Interviewer: The target is an S-layer homology domain-containing protein from Treponema bryantii, possibly a single domain of it: MEEEEISVGEFVSRLFELRFRTAAVKPAQSATEDILRYGHYRGWLEDQDERYPNATLNRQTAARIIHQFLKLECNVPDLADIAPALRLRDLYNCRACAEHIAQVYTRGIIKEESDFSDSSNNPVLLFNHLAPVTKTEAQKILEQLLKLIA

The starting design is a 78-residue minibinder: MKKEPKITLKEFLRRLDAFNDENPDLDRAIQNGTIKAGEYTLSNGELSAAPPNISKQSLEYIGITEEDFDAMIDAELA

Structure prediction before any mutation:
């Protein structure tokens, strides 16, 4: 049974705490609104993330935020080889999202969803862009991110 | 037996980008999650997402089958 969905604001707050958990110098902040403003200023969040913090986080939005967070806040460069992501049948369903998805999927941060729907012998791998992110999935994402930025 | 690709991934993406440039409101709606790619078609003035970015209908718009798409990906990964 799927657990409770996570909001954009809650997920972003968890990213901030992850990044700065051991920092000697930490950006001043006390509320989710301040964290969102900080992330937007740093470039890893968009206007809609700051404007609608209570929106349910979906997997395409998570991919965008995570990818930009790694690049702009954590100085983790993009992978040159995204071959594993090319097997996601729906990788290009959102063309603007595709580079974000390719990076987070290939790094193992967000897993594919099993696809069973099929009339052939070959399973189809899907990212499922619009699926909500649960708190359980968010925790798994954070665990993978810790390996990259620790 | 693997099918030879009709087009390269680069050319596929060029055609997809051209479609999205011609349909910016649809592209924006897909990007922000308002419309799920592949579930809507535009006909008779009613909104629909056709061809979607990478559904069966998008493949038809670009002129390739699902088998052609798979051959293209296989060639890219070879």
């Amino acid at each position: 049974m799927e657990e409770e969905e996570i909001s954009v604001g809650e997920f972003v707050s968890r990213l901030f705490e992850l990044r700065f958990r051991t920092a000697a110098v930490k950006p001043a902040q006390s509320a989710t609104e301040d964290i969102l403003r900080y992330g937007h200023y740093r470039g890893w969040l968009e206007d809609q993330d700051e404007r609608y913090p209570n929106a349910t986080l979906n997997r395409q939005t998570a991919a965008r935020i995570i990818h930009q967070f790694l690049k702009l806040e954590c100085n983790v460069p993009d992978l040159a080889d995204i071959a594993p992501a090319l097997r996601l049948r729906d990788l290009y369903n959102c063309r603007a999202c595709a580079e974000h998805i390719a990076q987070v999927y290939t790094r193992g941060i967000i897993k594919e969803e099993s696809d069973f729907s099929d009339s052939s012998n070959n399973p189809v791998l899907l990212f499922n862009h619009l699926a909500p992110v649960t708190k359980t999935e968010a925790q798994k994402i954070l665990e993978q991110l810790l390996k990259l930025i620790a | 037996m693997k099918k030879e690709p009709k087009i390269t991934l680069k050319e596929f993406l060029r055609r997809l980008d051209a479609f999205n440039d011609e349909n910016p409101d649809l592209d924006r709606a897909i990007q922000n999650g308002t419309i799920k790619a592949g579930e809507y078609t535009l006909s008779n003035g009613e909104l629909s997402a056709a061809p979607p970015n990478i559904s069966k209908q998008s493949l038809e718009y670009i002129g390739i089958t699902e088998e052609d798409f798979d051959a293209m990906i296989d060639a890219e990964l070879a």

Where do they meet?

Designer: Binder helix 1 lies against the target's L86, Y92 and R95, helix 2 against Q60, C94 and A96, and helix 3 against Y92. Helix 4 covers target A83, L86, R87 and R89. All structures and binding effects here are computed, not measured.

Interviewer: The first trial is L13F, in binder helix 1. What happens?

Designer: It is predicted to destabilize the complex greatly. Leucine packs against target Y92 and R95, whereas phenylalanine leaves no reliable binding pose. The rigid ring may be too bulky there.

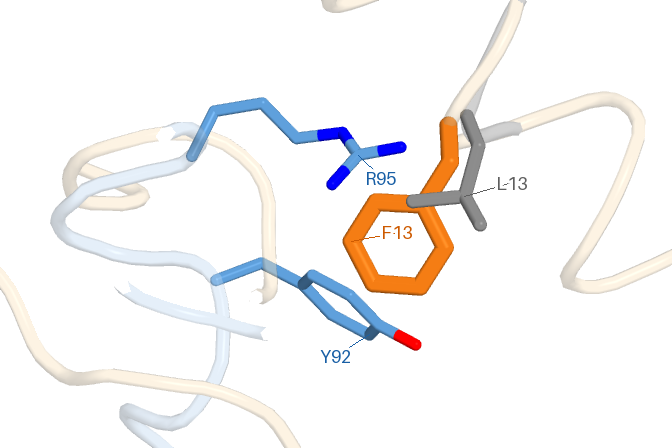
L13F overlaid on the earlier pose near target Y92 and R95, with the old side chain gray, the new one orange and target residues blue. The close-ups each come from a single predicted structure, whose polar contacts are dashed; some don't hold up in repeat predictions, and the text doesn't count them.

Interviewer: What about D17N in helix 1 with I73R in helix 4?

Designer: The pair is computed to be highly unfavorable, and the binder's placement becomes uncertain. Asparagine cannot keep D17's salt bridge to target R95. Arginine brings positive charge to where I73 rests on target L86 and R87. Either could be responsible.

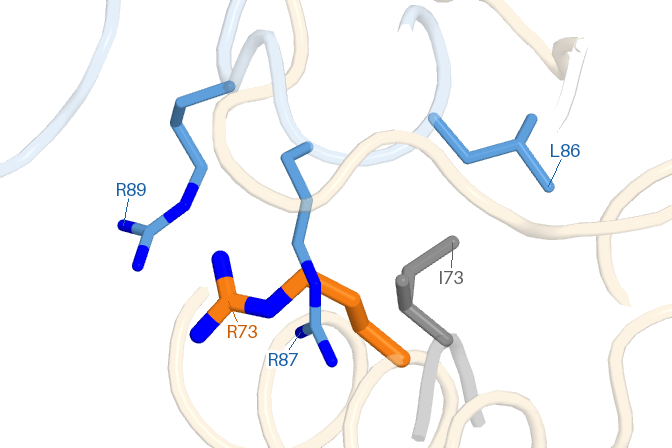
I73R overlaid on the earlier pose beside target L86, R87 and R89.

Interviewer: And A37S, in a binder loop?

Designer: Predicted stability is essentially unchanged. Alanine touches target N93, while serine finds no lasting partner. The pose shifts, parting binder K36 from target L130 and binder D74 from target R87, so those contacts seem dispensable here. The starting sequence remains the working design.

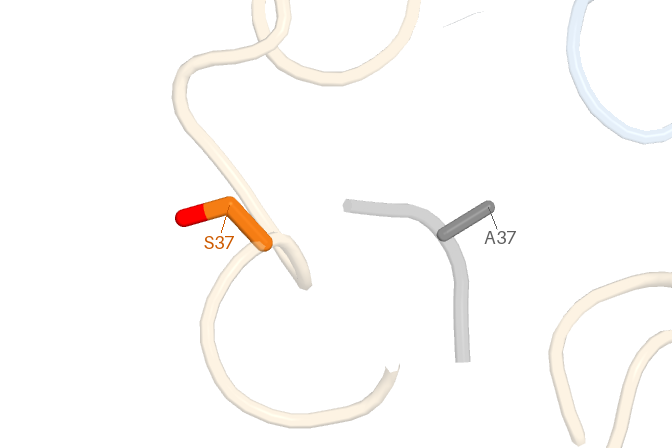
A37S with the old binder overlaid on the new pose, and no target residue close enough to draw.

Interviewer: How does N20Y, in helix 1, fare?

Designer: It is computed to be favorable, and joins the working design. Asparagine only grazes target R95. Tyrosine lies against that arginine and hydrogen-bonds to the backbone of target N93, so both ring and hydroxyl probably help. The pose shifts: binder L16 meets target Y92, D17 gains a backbone hydrogen bond to R95, and D21 forms a salt bridge with it. Binder L9, K36 and A37 lose their packing.

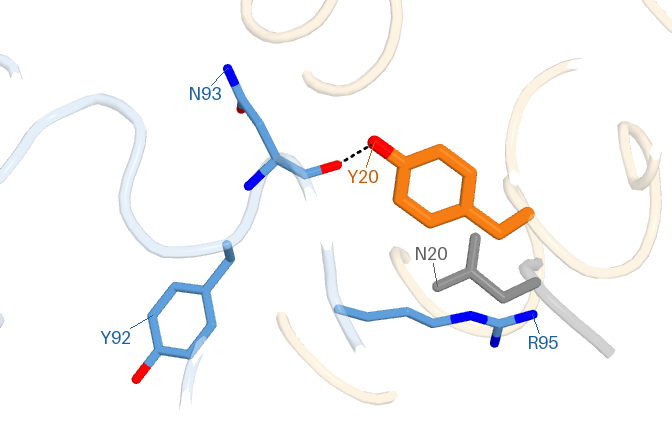
N20Y with target Y92, N93 and R95.

Interviewer: Next is D27G in helix 2 with F69L in helix 4.

Designer: Together they are predicted to destabilize the complex severely, with no dependable pose. Glycine removes a salt bridge to target R95 and may loosen the helix, while leucine replaces a ring resting on target R89. This trial cannot separate the two.

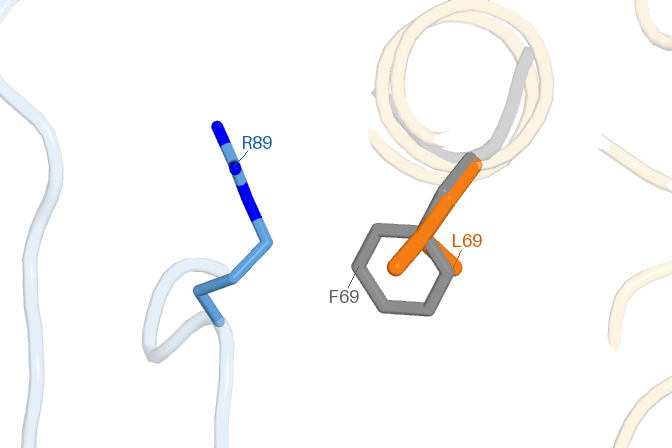
F69L overlaid on the earlier pose beside target R89.

Interviewer: What does E76L do in helix 4?

Designer: It is computed to be very unfavorable. Glutamate barely reaches target L86, and leucine might seem a natural partner for it, yet no convincing pose emerges. The contacts do not explain this.

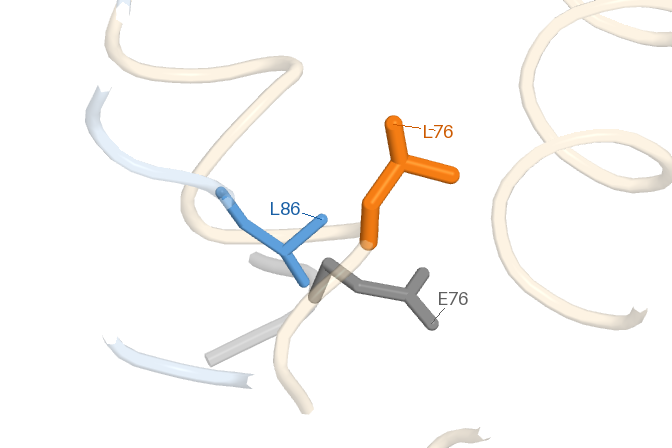
E76L beside target L86.

Interviewer: And I30V in helix 2 with I73L in helix 4?

Designer: The prediction is a large destabilization, leaving the binding arrangement unresolved. Binder I30 packs against target C94 and hydrogen-bonds through its backbone to Q60, while binder I73 covers target L86 and R87. Both replacements stay hydrophobic, so exact shape may matter at one position or both.

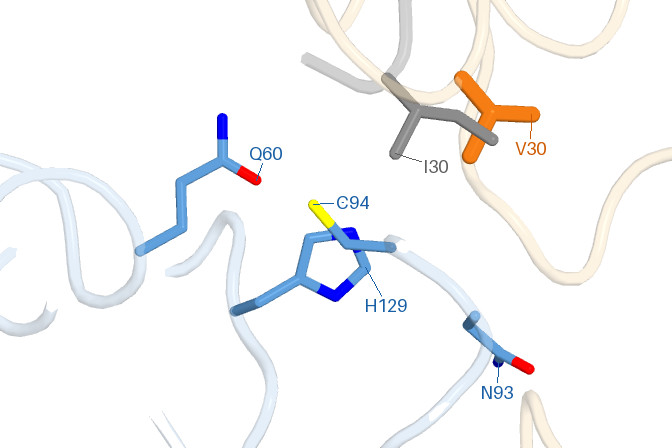
I30V among target Q60, N93, C94 and H129.

Interviewer: What comes of G33E, in a binder loop?

Designer: This mutation is computed to be strongly unfavorable. Glycine just brushes target N58, Q60 and L130. Glutamate adds a hydrogen bond to target T61 and a salt bridge to R64, but binder D17 and Q31 lose their backbone hydrogen bonds to target R95 and Q60. Fitting a side chain here may disturb the surrounding interface.

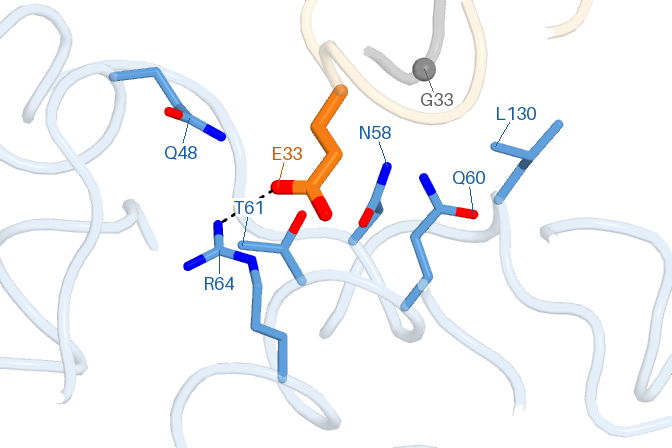
G33E with target N58, Q60, T61, R64 and L130.

Interviewer: How about G33Y with S55L, in helix 3?

Designer: That combination is predicted to be greatly destabilizing, and yields no trustworthy pose. Tyrosine may crowd the glycine's place near target Q60. Leucine replaces a small polar residue at the edge of target R89, D90 and N93. Neither effect is isolated.

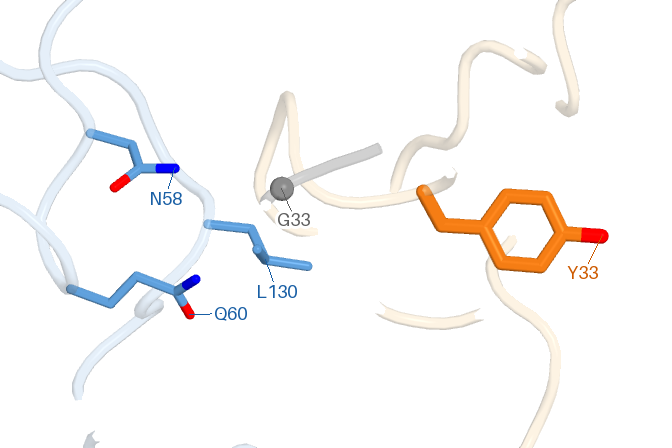
G33Y overlaid on the earlier pose near target N58, Q60 and L130.

Interviewer: What is the result of D70H, in helix 4?

Designer: It is computed to be highly unfavorable. Aspartate forms a salt bridge with target R89, and with histidine the binder has no well-defined position. A mostly neutral ring presumably cannot replace that negative charge.

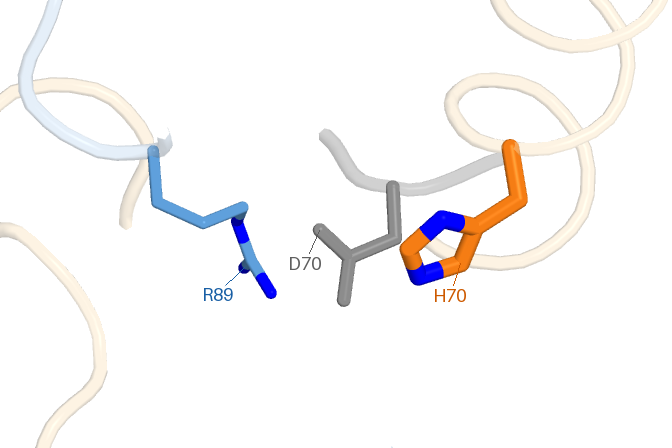
D70H beside target R89.

Interviewer: And L13Y with Q31F, in helix 2?

Designer: Predicted stability falls sharply, and the pose becomes unreliable. Binder L13 packs against target Y92, while binder Q31 touches target A96 and makes a backbone hydrogen bond to Q60. A ring at 13 echoes L13F, though the phenylalanine at 31 could also contribute.

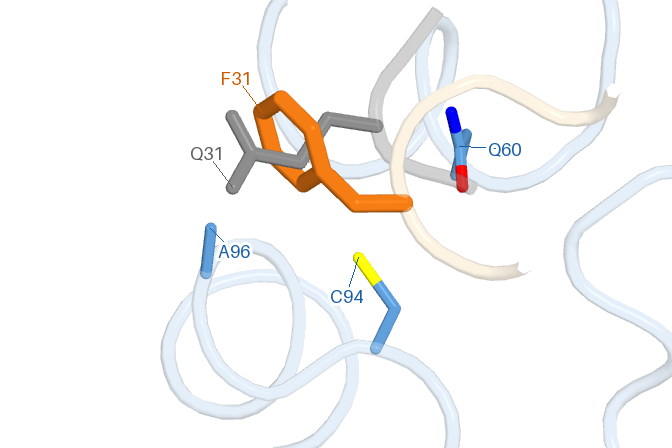
Q31F near target Q60, C94 and A96.

Interviewer: What about I30M with D74S, in helix 4?

Designer: They are computed to be unfavorable. Methionine keeps the backbone bond to target Q60 but trades packing on C94 for N93 and H129. Serine gives up the salt bridge to target R87, and binder I73 loses touch with that arginine too. Binder E66 also approaches the like-charged target D118. Any of these could account for the loss.

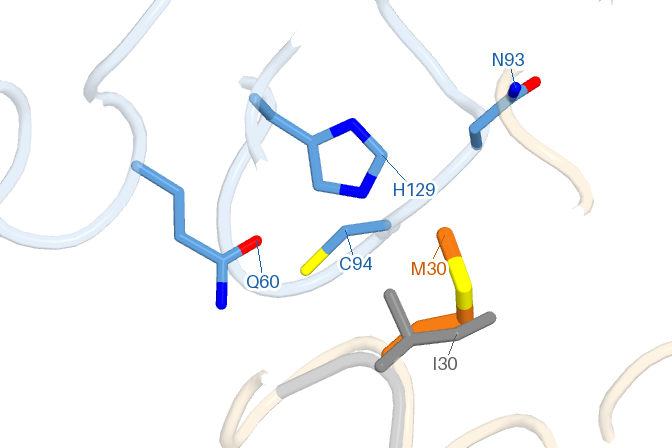
I30M with target Q60, N93, C94 and H129.

Interviewer: How do L13I and F69L do together?

Designer: They are predicted to destabilize the complex. Binder residue 13 still packs against target Y92, and 69 against target R89, so the contacts offer no clear cause. Since a pose survives with F69L here, D27G looks the likelier source of the earlier collapse.

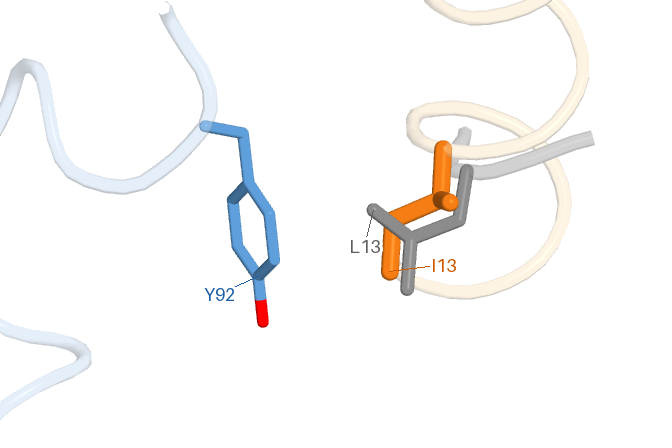
L13I beside target Y92.

Interviewer: And D27F on its own?

Designer: The computed effect is very unfavorable. Phenylalanine cannot make aspartate's salt bridge to target R95, and no credible pose remains. Together with D27G, this suggests the position needs negative charge.

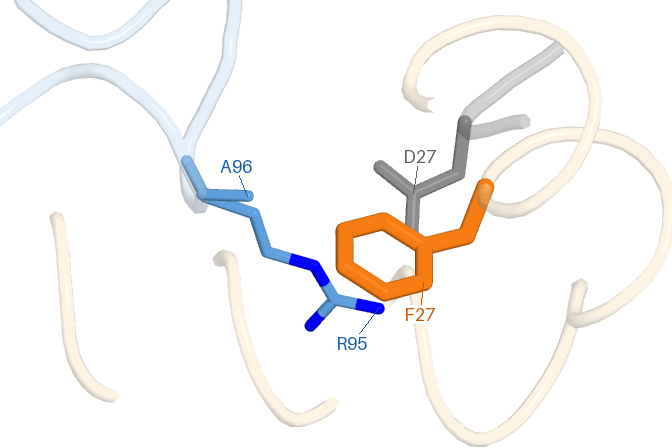
D27F overlaid on the earlier pose near target R95 and A96.

Interviewer: What happens with D27E and S55H?

Designer: The pair is predicted to stabilize the complex greatly, and both mutations enter the working design. Glutamate keeps the salt bridge to target R95, with a longer reach. Where serine hardly makes contact, histidine packs against target R89 and hydrogen-bonds to its backbone. Binder P51 gains packing on target D90 and H129 and a backbone hydrogen bond to N93, although binder D17 loses its backbone bond to R95. Closer seating of helix 3 may explain the gain, but neither mutation can be credited alone.

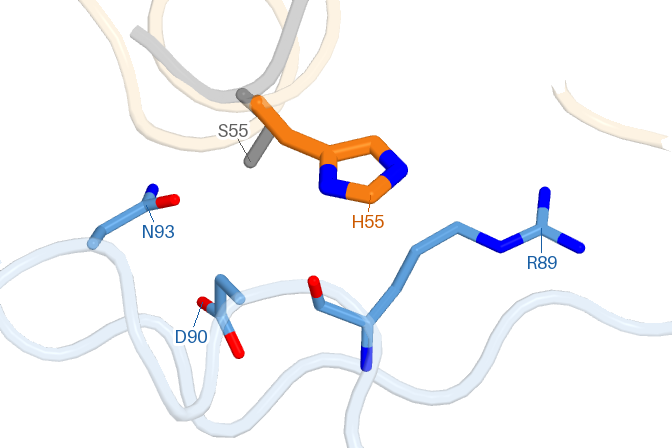
S55H with target R89, D90 and N93.

Interviewer: And A49S, in a binder loop, with E76Y?

Designer: This pair is computed to be unfavorable. Neither alanine nor serine at 49 holds a target contact. Tyrosine packs against target L86, which glutamate only skims, and binder F69 gains packing on target R89, but binder P51 leaves target H129. As with E76L, a more hydrophobic residue here brings no evident benefit, though A49S may share responsibility.

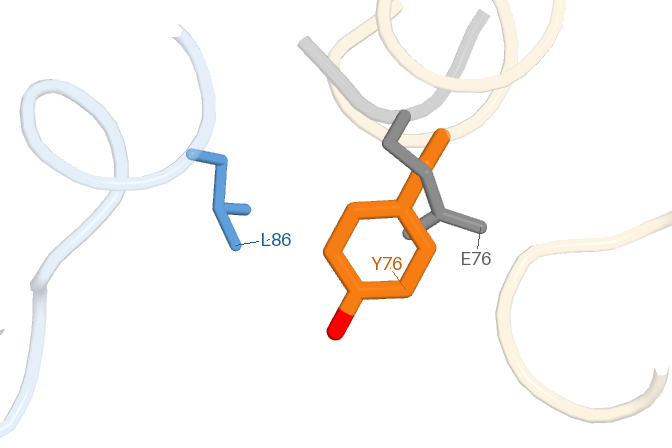
E76Y beside target L86.

Interviewer: Which design is best overall?

Designer: The one carrying N20Y, D27E and S55H, with a confidently modelled interface and far greater predicted stability than the start: MKKEPKITLKEFLRRLDAFYDENPDLERAIQNGTIKAGEYTLSNGELSAAPPNIHKQSLEYIGITEEDFDAMIDAELA

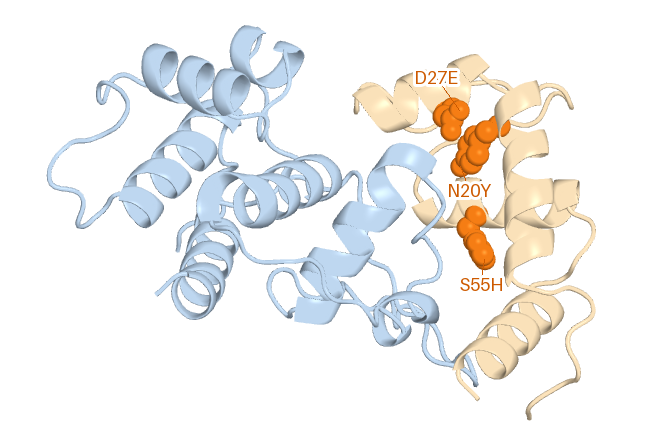
The whole final complex, with the target pale blue, the binder pale orange and side chains that differ from the start as orange spheres.

Interviewer: So what does this target want from a binder?

Designer: The predictions favor acidic side chains facing its arginines: binder D17, D21 and E27 at R95, E66 and D70 at R89, and D74 at R87. They favor rings that both pack and hydrogen-bond to the target's backbone: Y20 at N93 and, with support only alongside E27, H55 at R89.

They also favor retaining the aliphatic contacts, with binder L13 and L16 on target Y92, I30 on C94, and I73 and L77 on L86 and R87. They argue against rings at binder position 13, losing the charge at 27 or 70, and replacing G33 or E76, even when the replacement offers new contacts.